# Fitting a minibinder to a nucleotidyl transferase domain

The binder covers a largely nonpolar surface made of a helix, neighbouring strands and a loop. That surface belongs to a polymerase nucleotidyl transferase domain-containing protein from Mitsuaria sp. 7, and the sequence shown may be just one domain of it. All structures and binding effects here are computed, not measured, and may be mistaken.

Target: MAWKVFRHAYAQPGRRSALIAELERLIDVLAPVAVVESLLVGGSFLDGRVRAPKDIDCGVFYRAVAGDAAPSGGLAAALGEAVRVARPRGVDARLVPVDAGAEVLIRMSAFLTNLYLAERPAAAGAGRGLLLVSMTREG

Starting binder, 80 residues: MRYLYVFKPKKDSEDDLTALLQLKDGSLIALYKDNKIKKYTPDSPGYEKALEKYEKAKEIPRKEEIKDEGNLTIVRFPIE

Each step mutates the parent, the best binder so far.

## Step 1

Is binding lower or higher after K8->R, A19->S and E64->K? Much lower, by prediction, with no reliable binding position. In the parent, K8 hydrogen-bonds to target N114 and rests against L117, A19 meets target I106, and loop residue E64 grazes the target. The mutations alter shape, polarity and charge together, so none can be singled out.

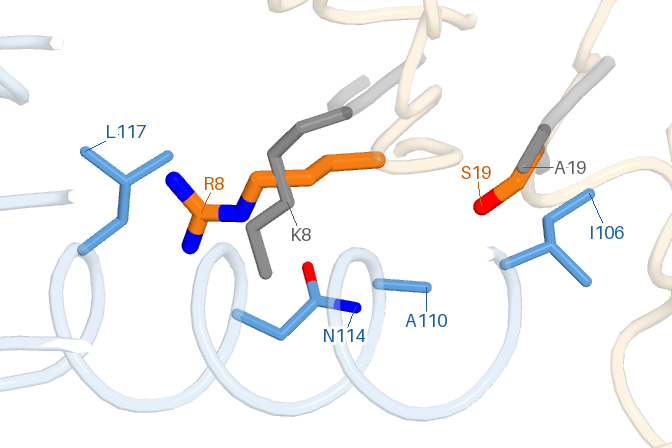
K8->R and A19->S near target I106, N114 and L117, with old side chains gray, new ones orange and target residues blue. These views use one predicted model apiece and draw its polar contacts as dashes; the discussion ignores those that don't recur across predictions.

## Step 2

Is a variant with V6->H, A19->W and E64->W worth synthesizing for tighter binding? No, it is predicted to bind far worse and has no dependable pose. Binder V6, on the first strand, lies against target S109, A110 and T113. Rings at positions 6 and 19 may hold the binder's sheet off this helix, though the tryptophan at 64 could also contribute.

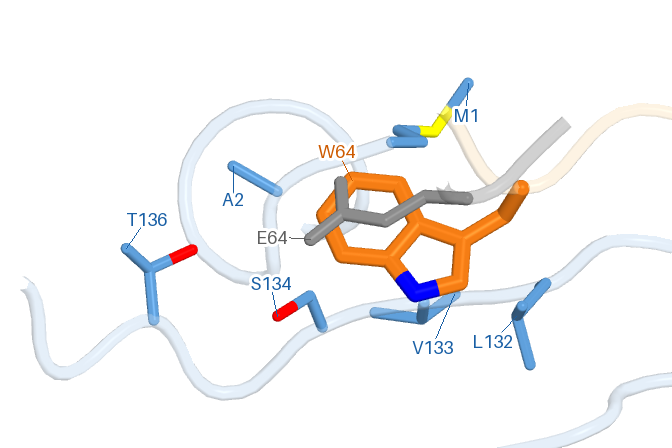
E64->W, laid onto the parent's pose, near target M1, L132 and S134.

## Step 3

Does I37->L affect binding? It doesn't appear to in the prediction, so the parent stays. Either side chain, on the fourth strand, touches target E103 and R107, which suggests a tolerance for similar nonpolar shapes. Added contacts from binder L21 to target I106 and binder E65 to target L132 bring no evident benefit.

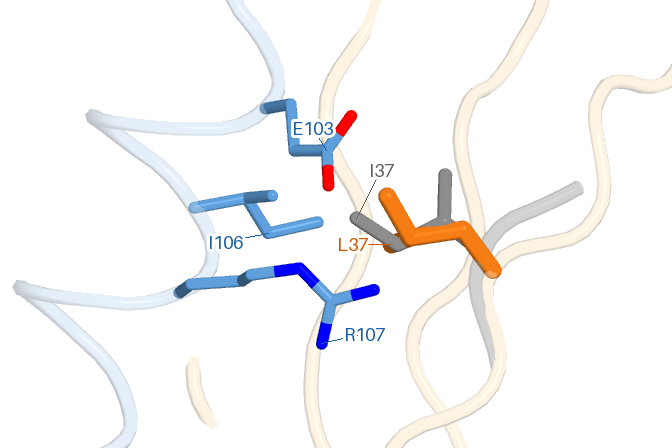
I37->L beside target E103, I106 and R107.

## Step 4

True or false: L23->Y changes binding very little. False; predicted binding deteriorates. Binder L23, on the second strand, only brushes target A102, whereas tyrosine sits against it, and binder E65 again reaches target L132. These contacts don't explain the loss, but they show that more contact need not mean a better design.

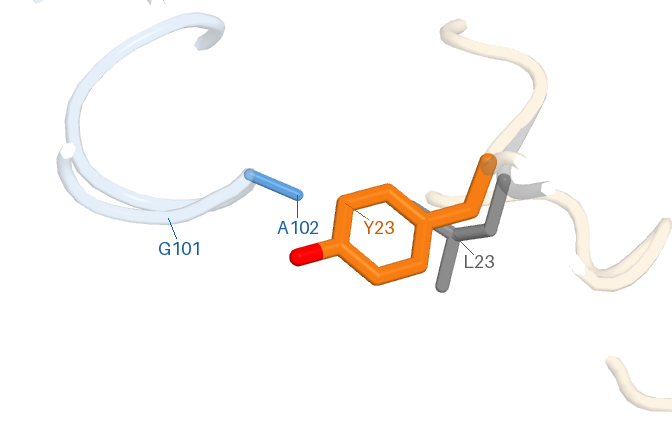
L23->Y beside target G101 and A102.

## Step 5

Where does a variant with L21->N, L31->F and I66->V stand against the parent? Far behind in predicted binding, with no settled placement. In the parent, L21 touches target A102, L31 spans I106 and R107, and I66 meets L130. A polar swap, a larger ring and a shorter side chain disturb separate sites, leaving the cause open.

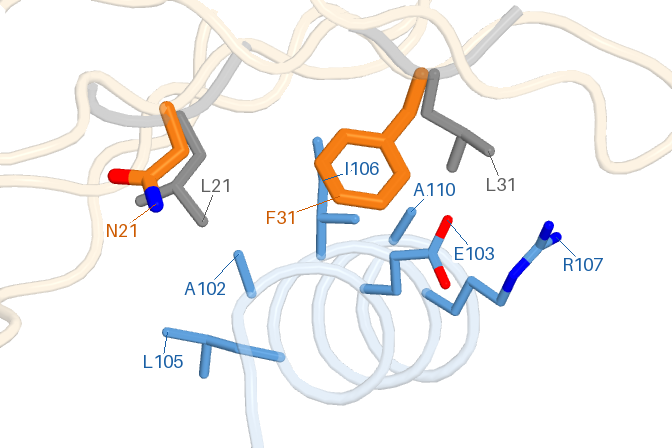
L31->F and L21->N, laid onto the parent's pose, near target A102, I106 and R107.

## Step 6

Are V6->G, I29->L and K63->R worth making? Probably not; predicted binding falls sharply and the pose becomes uncertain. Glycine removes the side chain facing target S109, A110 and T113, and generally suits strands poorly. That is one possible cause, but leucine also reshapes the residue facing target I106. Binder K63 has no lasting target contact to lose.

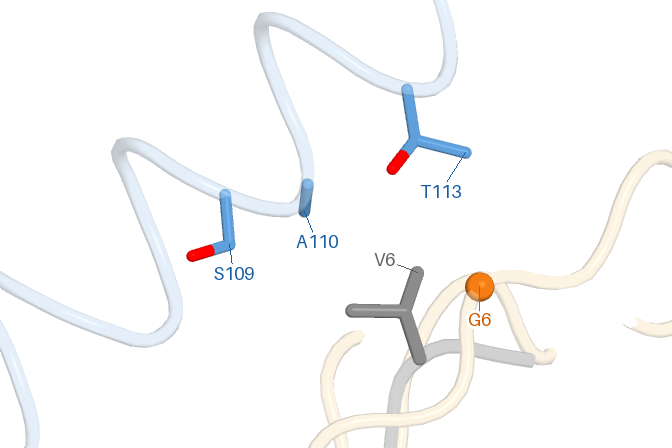
V6->G opposite target S109, A110 and T113.

## Step 7

Do A19->Y and R76->I lower or raise binding? They lower it greatly in the prediction, leaving no trustworthy pose. Binder R76 only skims target L132, while A19 sits directly against target I106. Crowding by tyrosine is plausible, though the mutations are not separated.

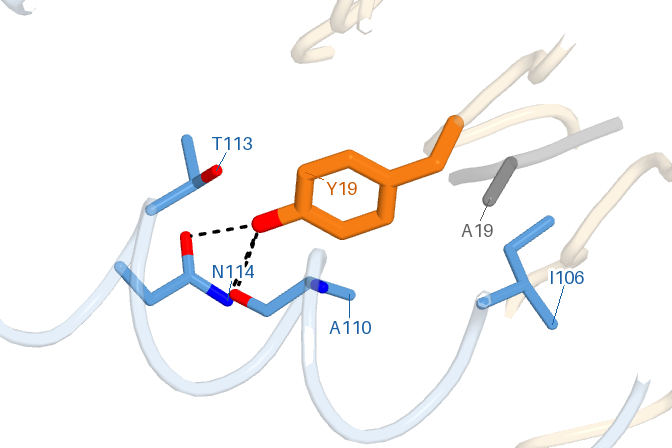
A19->Y near target I106, A110 and T113.

## Step 8

Is L31->D worth synthesizing for tighter binding? No, it is expected to bind worse. On the third strand, aspartate keeps leucine's contact with target I106 but loses R107, while binder E65 picks up target L132. An acid near arginine looks attractive, yet leucine's nonpolar bulk apparently serves this spot better.

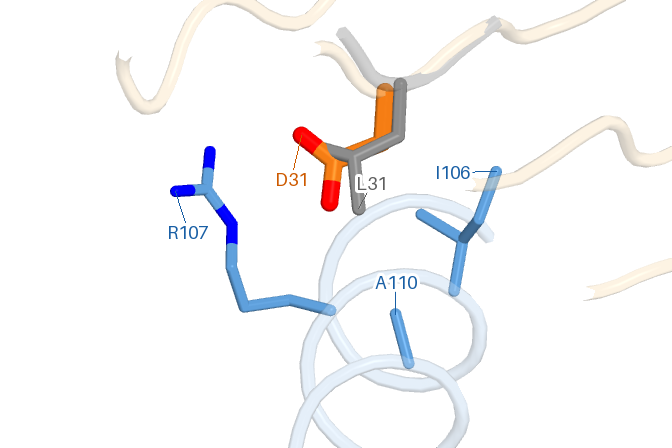
L31->D beside target I106, R107 and A110.

## Step 9

Do I29->E and L31->F affect binding? They seem to: predicted binding weakens drastically, and no convincing complex forms. Both binder positions originally cover target I106. Burying a charge there could be costly, as could fitting in a rigid ring.

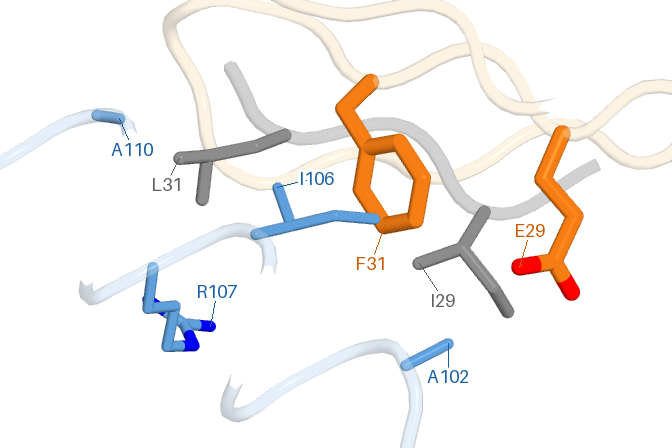
L31->F and I29->E near target A102, I106 and R107.

## Step 10

True or false: L31->D with E64->K changes binding very little. False; predicted binding collapses, along with confidence in the pose. L31->D alone loses less and keeps its contact with target I106, so the charge reversal at 64 seems to add harm. Binder E64's faint contacts with target M1, L132 and S134 don't explain why.

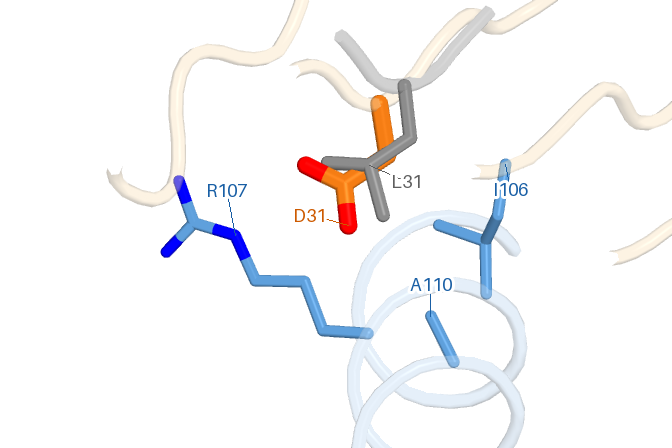
L31->D near target I106, R107 and A110.

## Step 11

Where do I66->M and R76->L leave the binder? Behind the parent in predicted binding. Position 66, on the fifth strand, trades target L130 for L117, while position 76 still only grazes target L132. Binder L21 gains target I106. The trade at 66 may be unfavorable, but it is not tested alone.

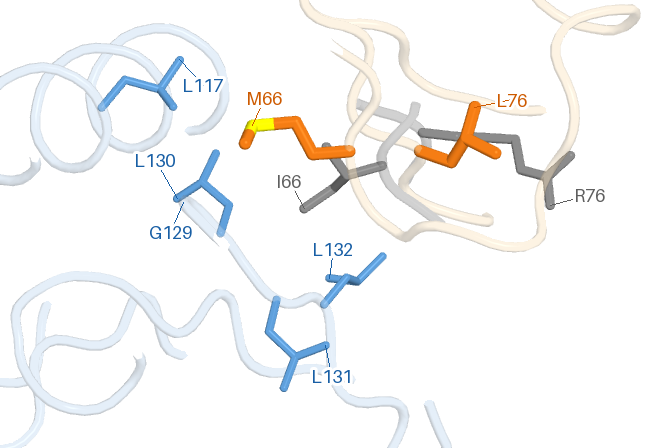
I66->M and R76->L near target L117, L130 and L132.

## Step 12

Is A19->I worth making? Probably not; a steep fall in binding is predicted, with no reliable pose. This mutation stands alone, so the loss belongs to position 19. Alanine's methyl group against target I106 seems to fill a tight, nonpolar space. That would also fit the losses in variants carrying bulky tryptophan, bulky tyrosine or polar serine.

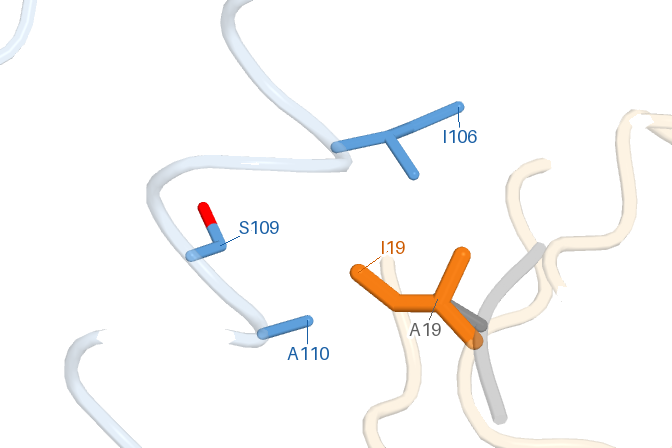
A19->I beside target I106, S109 and A110.

## Step 13

Is binding lower or higher after I29->K and L31->Y? Far lower, as computed, and the binder cannot be placed with assurance. A charge and a large ring again replace the aliphatic pair over target I106. A positive charge rescues nothing here, though either mutation could drive the loss.

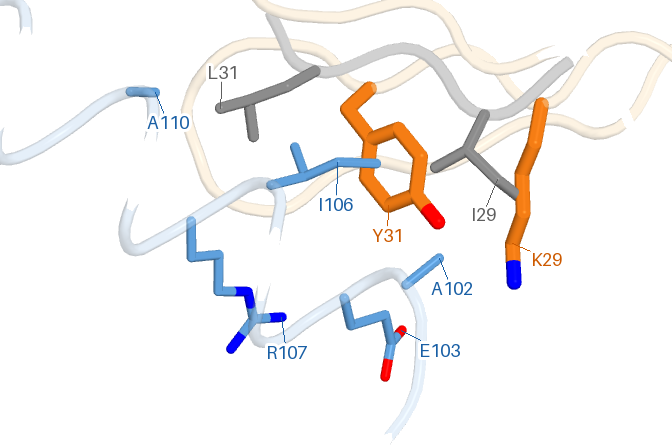
L31->Y and I29->K near target E103, I106 and R107.

## Step 14

Is I29->V worth synthesizing for tighter binding? Likely yes; predicted binding improves, and this variant becomes the parent. Valine keeps the contact with target I106 using one carbon fewer. The contacts alone don't explain the gain, but a smaller, still nonpolar and beta-branched residue may let the sheet sit more comfortably.

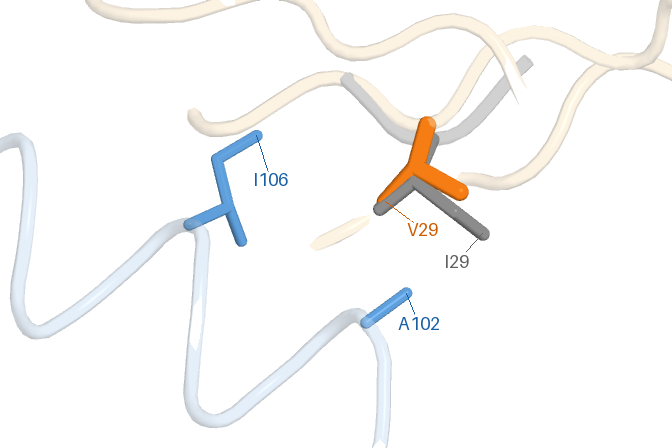
I29->V beside target A102 and I106.

## Step 15

Do I37->V and P61->T affect binding? They seem to: predicted binding improves, and both carry forward. Valine retains the contacts with target E103 and R107, while position 61, in a binder helix, makes no steady target contact before or after. A better fit at 37 or an indirect effect of replacing proline could be responsible.

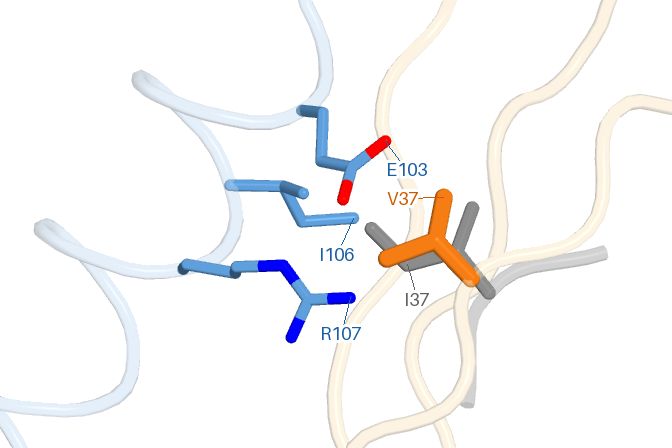
I37->V beside target E103, I106 and R107.

## Step 16

True or false: L21->E, E65->F and R76->V change binding very little. False; predicted binding improves, giving a new parent. Binder E65 touches only target L132, whereas F65 reaches from its loop across target L40, L130, L131 and L132. Binder I66 gives up L130, position 21 stays against target A102, and position 76 still skims L132. An aromatic ring on a leucine patch is the likeliest explanation, though it is not isolated.

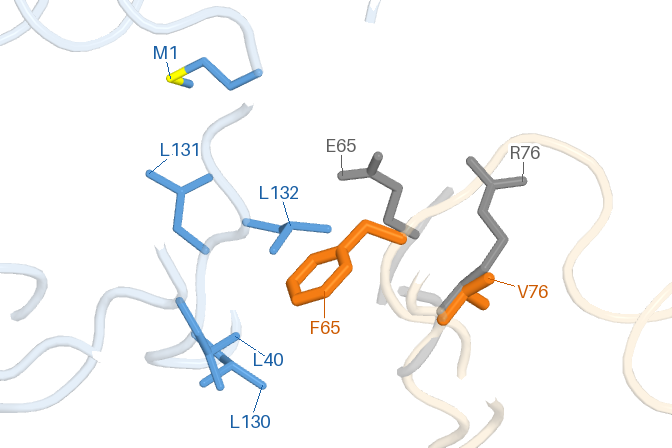
E65->F and R76->V near target L40, L130, L131 and L132.

## Step 17

Where does a variant with L4->V, K8->L and L31->E stand against the parent? Far behind in predicted binding, without a credible pose, so the parent stays. Binder L4 covers target L105, I106 and S109, and K8 now just rests on target L117. Shortening L4, replacing K8 or putting another acid against target I106 could each contribute.

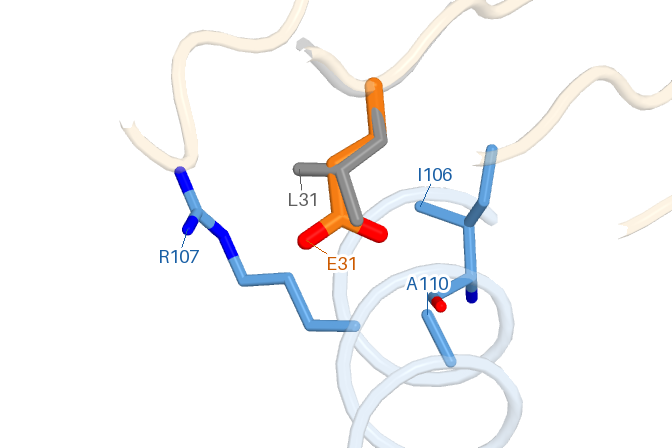
L31->E, laid onto the parent's pose, near target I106, R107 and A110.

## What this target wants

The best design comes from step 16 and carries L21->E, I29->V, I37->V, P61->T, E65->F and R76->V. It is predicted to bind far better than the start, with a confidently modelled interface.

Final binder: MRYLYVFKPKKDSEDDLTALEQLKDGSLVALYKDNKVKKYTPDSPGYEKALEKYEKAKEITRKEFIKDEGNLTIVVFPIE

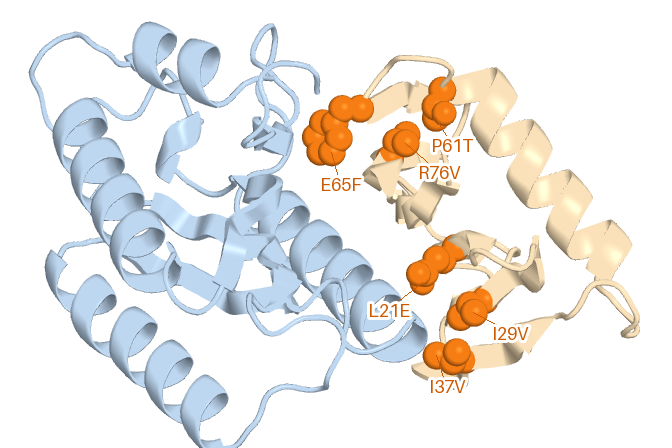
The final complex, with the target pale blue, the binder pale orange and side chains that differ from the start as orange spheres.

The predictions favor compact, nonpolar side chains against the target helix. Binder L4, A19, V29 and L31 surround target I106, V6 meets A110 and T113, and V37 lies against E103 and R107. The clearest single-mutation evidence supports alanine at 19, valine at 29 and leucine at 31.

Aromatic rings appear better suited to the target's strands, where binder F65 and F77 share L40 and L132, with binder V75 nearby on target T113 and L130. Polar links complete the model: binder N35 hydrogen-bonds to target R107, and binder D68 forms a salt bridge with target R128, which binder I66 also touches. These links are never tested directly.

The predictions argue against extra bulk at binder position 19, tyrosine at 23, aspartate at 31 and probably lysine at 64. On weaker evidence from combined mutations, they also disfavor charges at 29, rings at 31, and glycine or histidine at 6.